Scientist: The starting design is a 69-residue minibinder against a LuxR-family two-component transcriptional regulator from Sphingobacteriaceae.

Target: MLTKPIQIALVDDHRLFRSGIAALIDSFGGYNILFEAAHGQELIRSIDSGMVPDIILLDINMPVMDGISTAQWLRKYHPSIRIIILSMFEDAEKVLLMVRAGVKGYLLKDAEPDEFERALIKVSEGDLFYPDFVTRHLLNNFNIDKEAQVQLNPREIEFLRLTSTELTYKEIADTMNISVRTVDSFRDHLFEKLQIKSRVGLVLYSIKNKLIDL

Binder: MLTEREKAVLFMTEQGGEFEDPEEAVLRYLAEARRRRKAAEESGDKTEEELAKEMVLAGFRAVQELAAQ

The predicted pose of the binder on its target:
Amino acid sequence: MLTKPIQIALVDDHRLFRSGIAALIDSFGGYNILFEAAHGQELIRSIDSGMVPDIILLDINMPVMDGISTAQWLRKYHPSIRIIILSMFEDAEKVLLMVRAGVKGYLLKDAEPDEFERALIKVSEGDLFYPDFVTRHLLNNFNIDKEAQVQLNPREIEFLRLTSTELTYKEIADTMNISVRTVDSFRDHLFEKLQIKSRVGLVLYSIKNKLIDL
Amino acid sequence: MLTEREKAVLFMTEQGGEFEDPEEAVLRYLAEARRRRKAAEESGDKTEEELAKEMVLAGFRAVQELAAQ
């Protein structure tokens, strides 16, 4: 039974947007705005002072320290903090950089209010929230040459679905009731079979081939 | 038909304010909506809480409209 509100930090140099998002989050219930920051330097100072949120909503185009640099710093020093990116526009290069930095969600600032709520729910549950434009840019940027006619058995499908979660490979092994060595073999086999070199590539394959439930 | 920005400005004008800056009007509108929602939640007034949530949504859409300019 969870009764504590999810702790949120908002990082955006645009006061109007920051205020609107704060008001929206307050209206959802179950969230607390732990602090707000206008730029990455303020965010870092707040975290260093002991104010550690569960989720950061982060604007990627901040003037003093850009959102990309801030996300990379968080990944390096506070990897347990989940990040949702806010962006005014689609930007294929920034999408790739942010996914590589391990962000858990991505929203356009013109998204509908219920999309903001869905993103918060998904990310607080440990899932990813990537809208269609994000997956489209990622798929275009990965060279998945042999997507087509590969047949996957039920165990391979189960493994692929689990790689799309926050579970480590050890946790996947526990879920599937197999050894970690066997999971490593599944992973390596699928890397070769699908001509994919990373876990992110496996997730993209699963999205493209509709192995992940909608 | 009034845009969400125009609704926010009208609301703040009716509260005795005169605002020439649409962004400040929307910021004040959002602050008032948050105050009303919090007060309604504390008093258990579900009708007022829902009205205040609608104000928040209108204010947020006004934020989005201003940013699109």
């Amino acid at each position: 039974m969870l009764t504590k509100p999810i702790q949120i930090a908002l990082v955006d140099d645009h006061r109007l947007f920051r205020s609107g998002i704060a008001a929206l989050i307050d209206s959802f219930g179950g969230y607390n705005i732990l602090f707000e920051a206008a730029h990455g330097q303020e965010l870092i100072r707040s975290i260093d002072s002991g104010m550690v949120p569960d989720i950061i909503l982060l604007d990627i185009n901040m003037p003093v320290m850009d959102g990309i640099s801030t996300a990379q710093w968080l990944r390096k020093y506070h990897p347990s903090i989940r990040i949702i990116i806010l962006s005014m526009f689609e930007d294929a290069e920034k999408v790739l950089l942010m996914v590589r930095a391990g962000v858990k969600g991505y929203l356009l600032k013109d998204a509908e209010p219920d999309e903001f709520e869905r993103a918060l729910i998904k990310v607080s549950e440990g899932d990813l929230f990537y809208p269609d434009f994000v997956t489209r840019h990622l798929l275009n940027n990965f060279n998945i040459d042999k997507e087509a006619q590969v047949q996957l058995n039920p165990r391979e499908i189960e493994f692929l679905r689990l790689t799309s979660t926050e579970l480590t490979y050890k946790e996947i092994a526990d879920t599937m009731n197999i050894s970690v060595r066997t999971v490593d073999s599944f992973r390596d086999h699928l890397f070769e079979k699908l001509q994919i070199k990373s876990r992110v590539g496996l997730v993209l394959y699963s999205i493209k081939n509709k192995l992940i439930d909608l | 038909m009034l845009t969400e920005r125009e609704k926010a400005v009208l609301f703040m004008t009716e509260q005795g304010g005169e605002f020439e800056d649409p962004e400040e009007a929307v910021l004040r509108y959002l602050a008032e909506a948050r105050r009303r929602r919090k007060a309604a939640e504390e008093s258990g007034d579900k009708t007022e809480e829902e009205l205040a949530k609608e104000m928040v949504l209108a204010g947020f859409r006004a934020v989005q409209e201003l940013a699109a300019q």

How does it sit?

Colleague: All structures and outcomes here are computed, with no affinity measured. The binder's second and third helices lie across a largely helical patch. Its E23, V26, L27, V63 and L66 surround target L16, while its F60 settles among target G20, I21, L24, P113 and F116. Binder E24, R34 and R61 form salt bridges with target R15, D26 and E112, respectively.

Scientist: Would the swaps E23D and V56I hurt how this binder sticks?

Colleague: Yes, they're predicted to hurt. The shorter acid in helix 2 still meets target L16, and the larger isoleucine in helix 3 still meets target A23 and S27, so the contacts don't explain it.

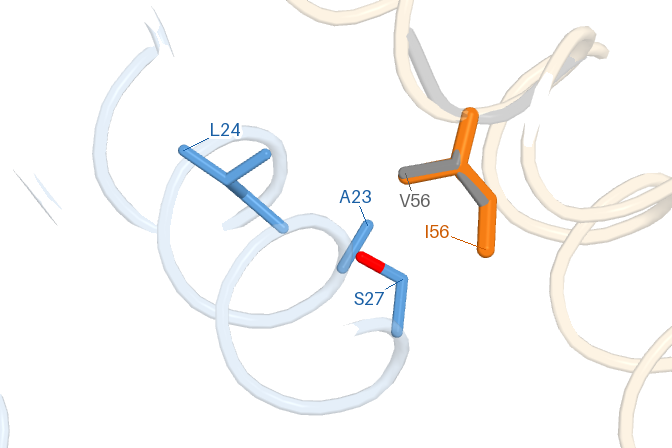
V56I beside target A23, L24 and S27, with the old side chain gray, the new one orange and target residues blue. Dashes in these pictures mark polar contacts in a single prediction; the description keeps to bonds found in a majority of the models.

Scientist: Is E23D with V63S expected to enhance or reduce affinity?

Colleague: It's expected to reduce it, and the candidate has no reliable placement. Valine 63 offers a nonpolar surface to target L16 and F17, which small, polar serine may cover less well.

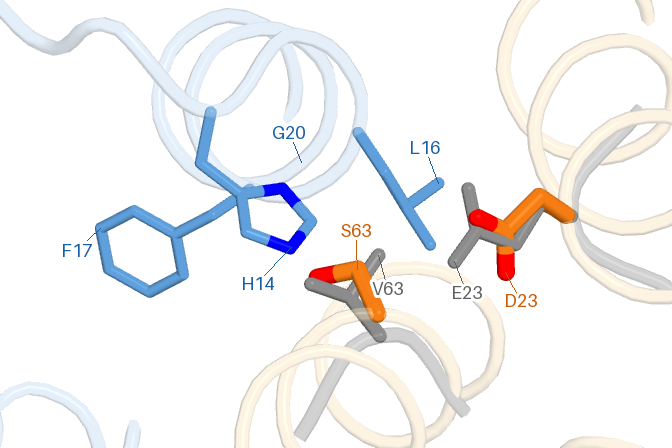
V63S and E23D near target H14, L16, F17 and G20.

Scientist: What do K53N, L57A and F60Y, all in helix 3, do to the complex's strength?

Colleague: They weaken it greatly in the prediction, leaving the pose uncertain. The first two shorten side chains touching target S27 and P113, respectively. Tyrosine adds a hydroxyl that may suit F60's nonpolar pocket poorly.

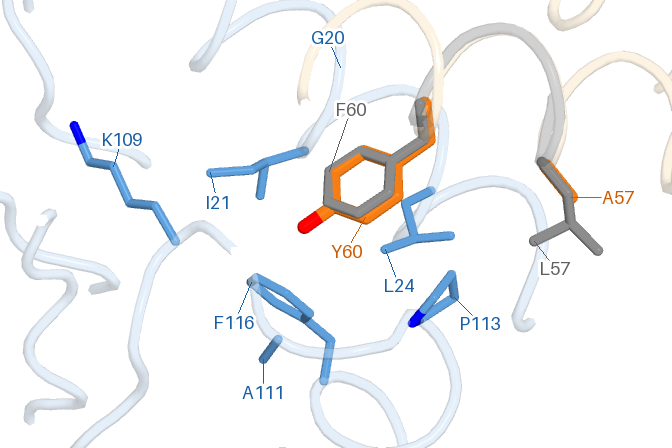
F60Y and L57A overlaid on the earlier pose, near target G20, I21, L24, P113 and F116.

Scientist: How do V56Y, L57G and F60E alter recognition?

Colleague: Predicted recognition worsens sharply, with no dependable pose. Tyrosine could crowd target A23, glycine removes a side chain from target P113, and glutamate brings charge to the pocket. Any could be responsible.

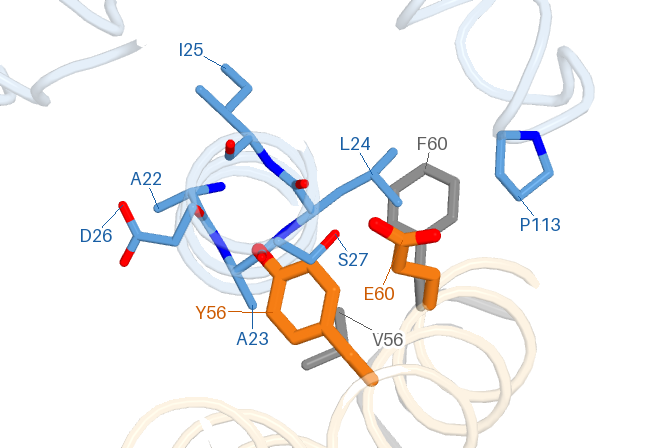
F60E and V56Y overlaid on the earlier pose, near target A23, L24, S27 and P113.

Scientist: Are T47S, F60I and R61S likely to hurt the interaction?

Colleague: Yes, they likely hurt. The binder is modelled in a different pose, with I60 against target L214 and S61 lacking arginine's bridge to target E112. Position 47, in helix 3, has no lasting contact either way.

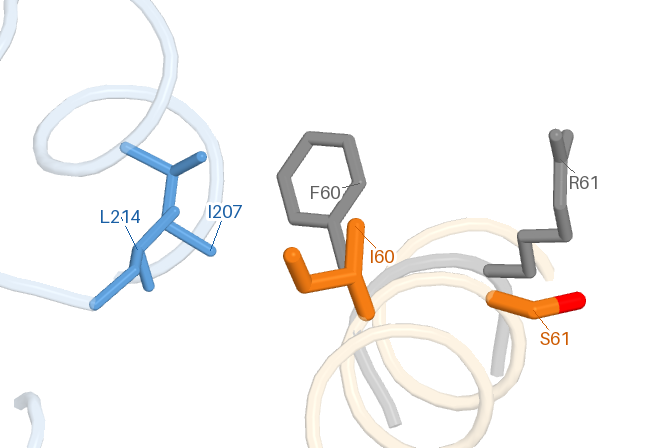
F60I and R61S near target I207 and L214, with the old binder overlaid on the new pose.

Scientist: Would R34S, V56I and A67L hurt binding?

Colleague: No, they should help greatly, and this candidate becomes the running best. Near the end of helix 3, leucine reaches target H14, F17 and M88, where alanine meets only F17. S34 just grazes target A23, but binder R37 takes over the bridge to target D26. I56 keeps valine's partners, and binder F60 gains target F17. Fuller nonpolar packing plausibly helps, though no swap is isolated.

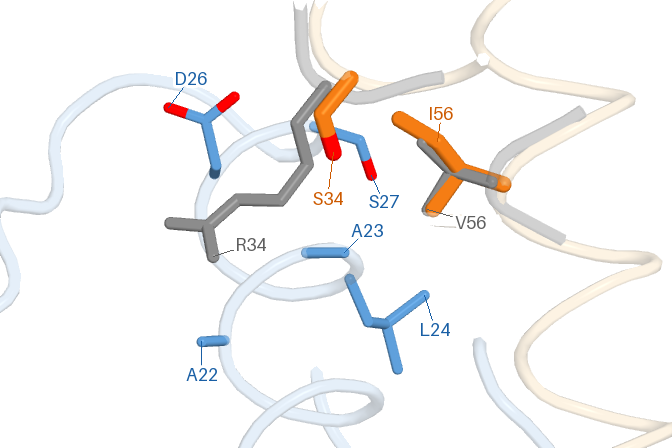
V56I and R34S near target A23, L24, D26 and S27.

Scientist: From there, should E23D with R37Q raise or lower affinity?

Colleague: It's expected to lower it steeply, and the placement becomes unreliable. R37, in helix 2, touches target S27 and pairs with target D26. Neutral glutamine can't form that salt bridge, which may matter with binder R34 already gone.

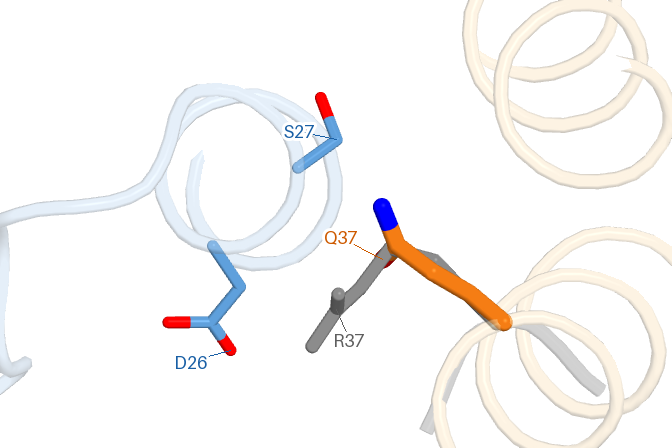
R37Q beside target D26 and S27.

Scientist: What do G17A, E23D and L57V do to the complex?

Colleague: They're predicted to weaken it greatly. Binder position 17, in a loop, stays off the target, and V57 still meets target P113. D23 only skims target L16, and binder E24 loses its bridge to target R15. That edge may loosen, but the cause is unclear.

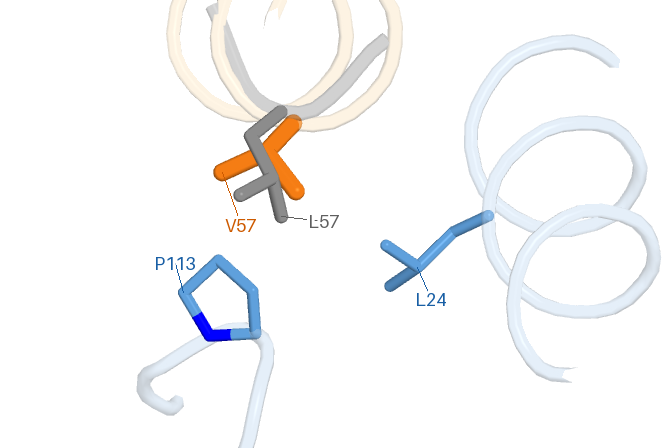
L57V beside target L24 and P113.

Scientist: How do M1S, E23D and V63S change recognition?

Colleague: It worsens in the prediction. The binder's first residue has no stable contact, D23 keeps target L16, and S63 keeps L16 but loses target F17. Binder L30 gains target S19 and G20, and binder L67 gains target K109, so added contacts needn't mean improvement.

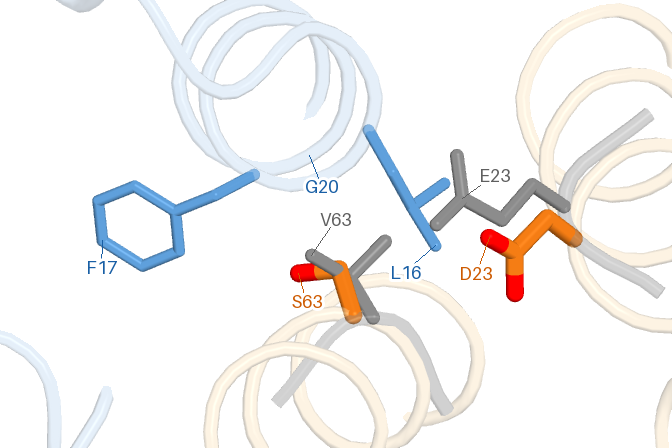
V63S and E23D near target L16, F17 and G20, with the old binder overlaid on the new pose.

Scientist: Are E23K and L67P likely to hurt?

Colleague: Yes, likely a great deal, and no trustworthy pose emerges. Lysine reverses the charge beside target L16. Proline tends to disrupt helices and gives up leucine's reach toward target H14, F17 and M88.

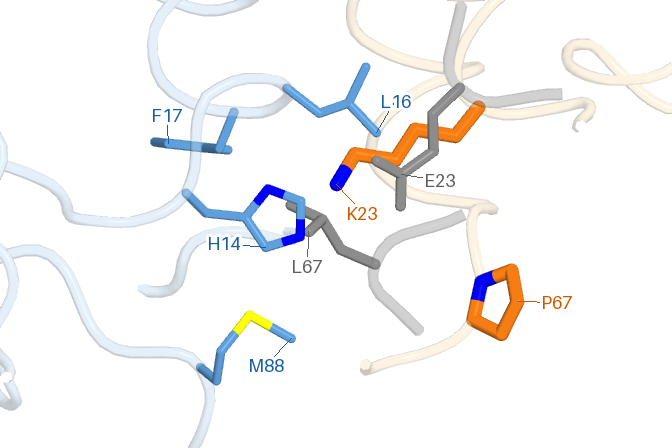
L67P and E23K overlaid on the earlier pose, near target H14, L16, F17 and M88.

Scientist: Would R5A, T13K and L57V hurt how it sticks?

Colleague: No, they should help, giving a new running best. Binder positions 5 and 13, in helix 1, don't engage the target, and V57 retains target P113. The contacts offer no explanation. Binder E24's bridge to target R15 disappears here too, so it seems dispensable.

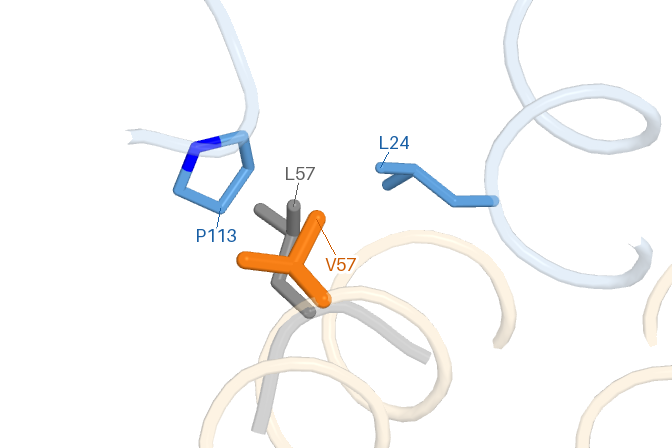
L57V next to target L24 and P113.

Scientist: Are M1S, D21N and A62G expected to enhance or reduce affinity?

Colleague: They're expected to do neither, so they aren't kept. The first two sit in binder loops and the third in helix 3, all without persistent target contact before or after.

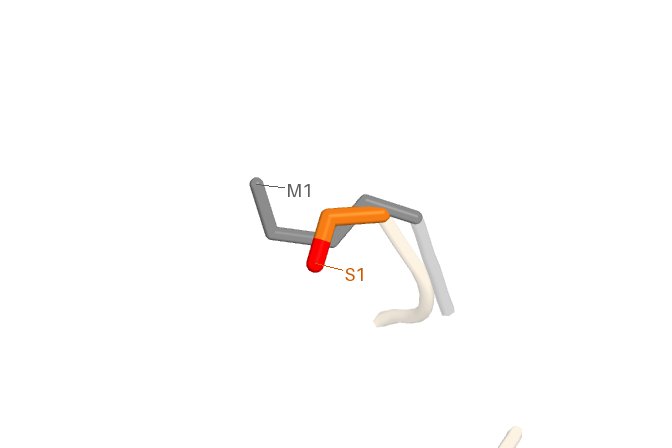
M1S, with no target residue close enough to draw.

Scientist: What do P22A and V63S do to the complex's strength?

Colleague: They're predicted to strengthen it, and both enter the running best. S63 again keeps target L16 and loses target F17, which doesn't explain a gain. Binder position 22 stays off the target, though alanine might change how helix 2 starts. Both earlier V63S candidates also carry E23D, so serine's effect may depend on its company.

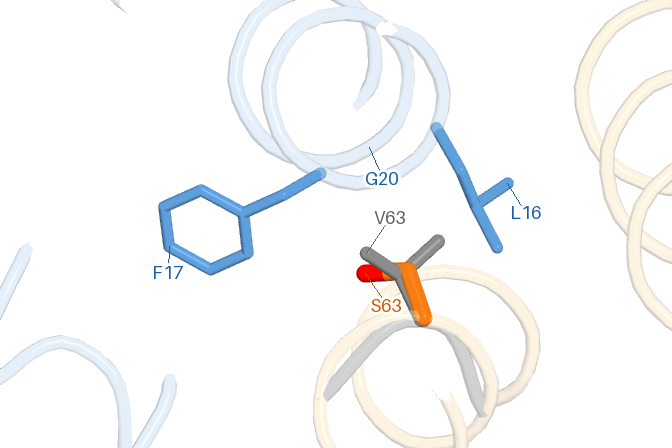
V63S near target L16, F17 and G20, with the old binder overlaid on the new pose.

Scientist: How do K53Y, F60H and Q64G affect recognition?

Colleague: Modelled recognition worsens drastically, and the pose is doubtful. Tyrosine adds bulk beside target S27, and histidine makes the pocket residue more polar. Glycine removes helix 3's glutamine, which touches target F17 and D110 and hydrogen-bonds to the backbone of target K109 and A111.

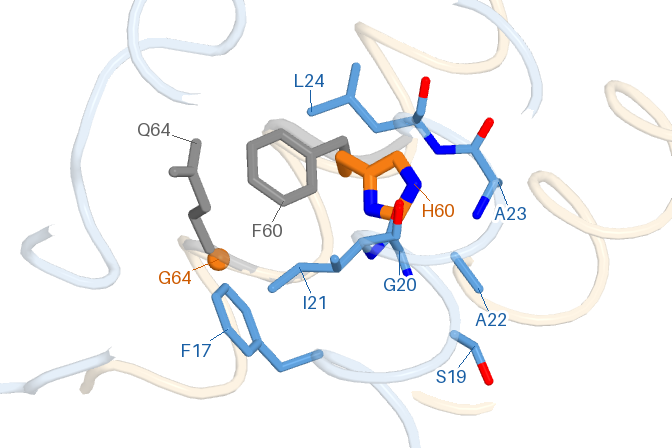
F60H and Q64G overlaid on the earlier pose, near target F17, G20, I21 and L24.

Scientist: Are D21N, E23D and S43R likely to hurt the interaction?

Colleague: No, it probably stays the same, as does the running best. Binder positions 21 and 43, the latter in helix 2, remain out of contact. D23 keeps target L16, so aspartate can be tolerated there.

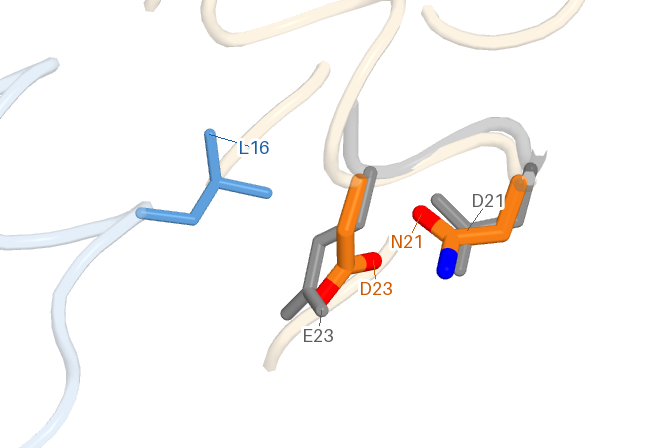
E23D and D21N, with target L16.

Scientist: Would T3S, S34K and L67A hurt binding?

Colleague: Yes, they're predicted to hurt. Binder loop position 3 stays clear of the target. K34 rests against target A23, but binder R37 loses its bridge to target D26. Alanine 67 keeps only target H14, giving up F17, M88 and K109. Either loss could contribute.

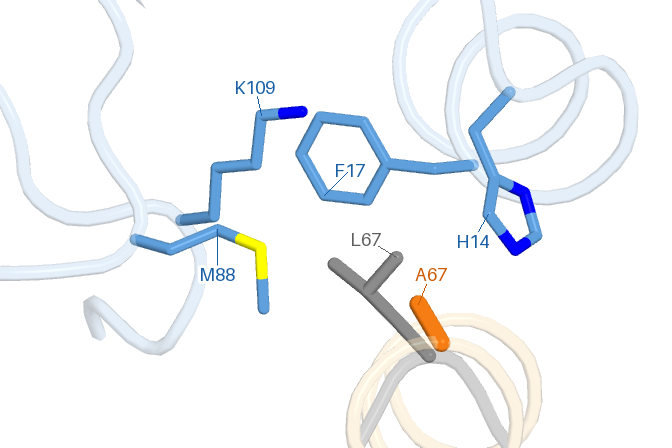
L67A near target H14, F17, M88 and K109.

Scientist: Should E23R, F60I and L67M enhance or reduce affinity?

Colleague: They're expected to reduce it severely, with no convincing placement. Arginine reverses the charge near target L16, and flexible methionine replaces the leucine at target M88. Isoleucine is nonpolar but lacks the flat ring, so the pocket may demand shape as well.

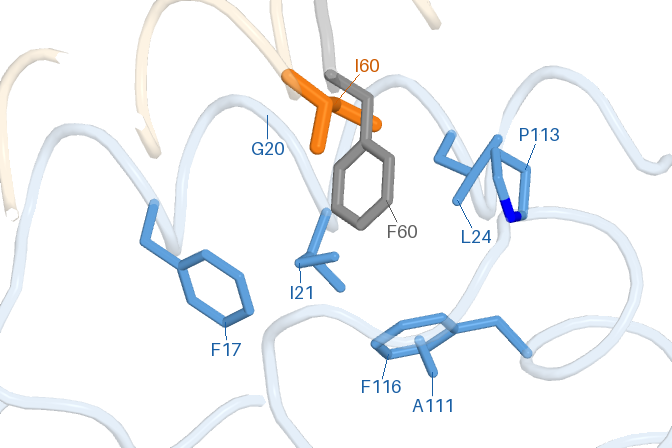
F60I among target F17, G20, I21, L24, P113 and F116.

Scientist: Which design comes out on top?

Colleague: The one carrying R5A, T13K, P22A, R34S, V56I, L57V, V63S and A67L. It's predicted to bind far better than the start, with a confidently modelled interface.

Its sequence: MLTEAEKAVLFMKEQGGEFEDAEEAVLRYLAEASRRRKAAEESGDKTEEELAKEMIVAGFRASQELLAQ

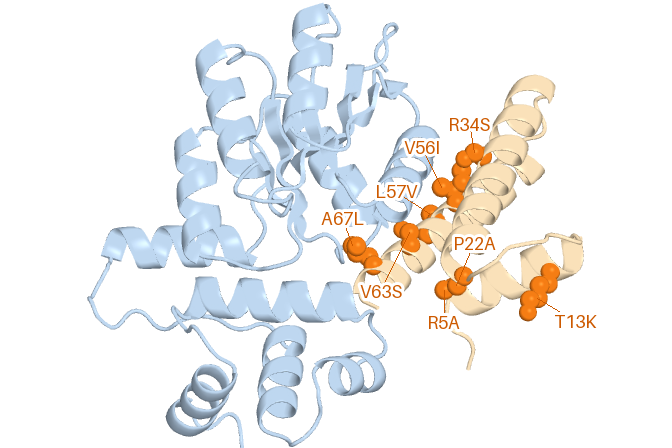
The whole final complex, with the target pale blue, the binder pale orange and side chains that differ from the start as orange spheres.

Scientist: So what does this target want?

Colleague: The predictions favor phenylalanine at binder position 60, between the target's F17 to L24 stretch and its P113 and F116, and leucine at 67, against target H14, F17, M88 and K109. Binder V26, L27 and L66 give target L16 nonpolar cover, while I56 meets target A23 and V57 meets target P113. Serine can serve at 63.

For polar contacts, the favored designs keep binder R37 against target D26, binder R61 against target E112, and binder Q64 bonded to the target backbone. An acid stays at binder position 23, usually glutamate.

The predictions discourage replacing F60, putting alanine or proline at 67, placing positive charge at 23, or removing the side chains behind those polar contacts. Every candidate combines swaps, so each preference remains an inference.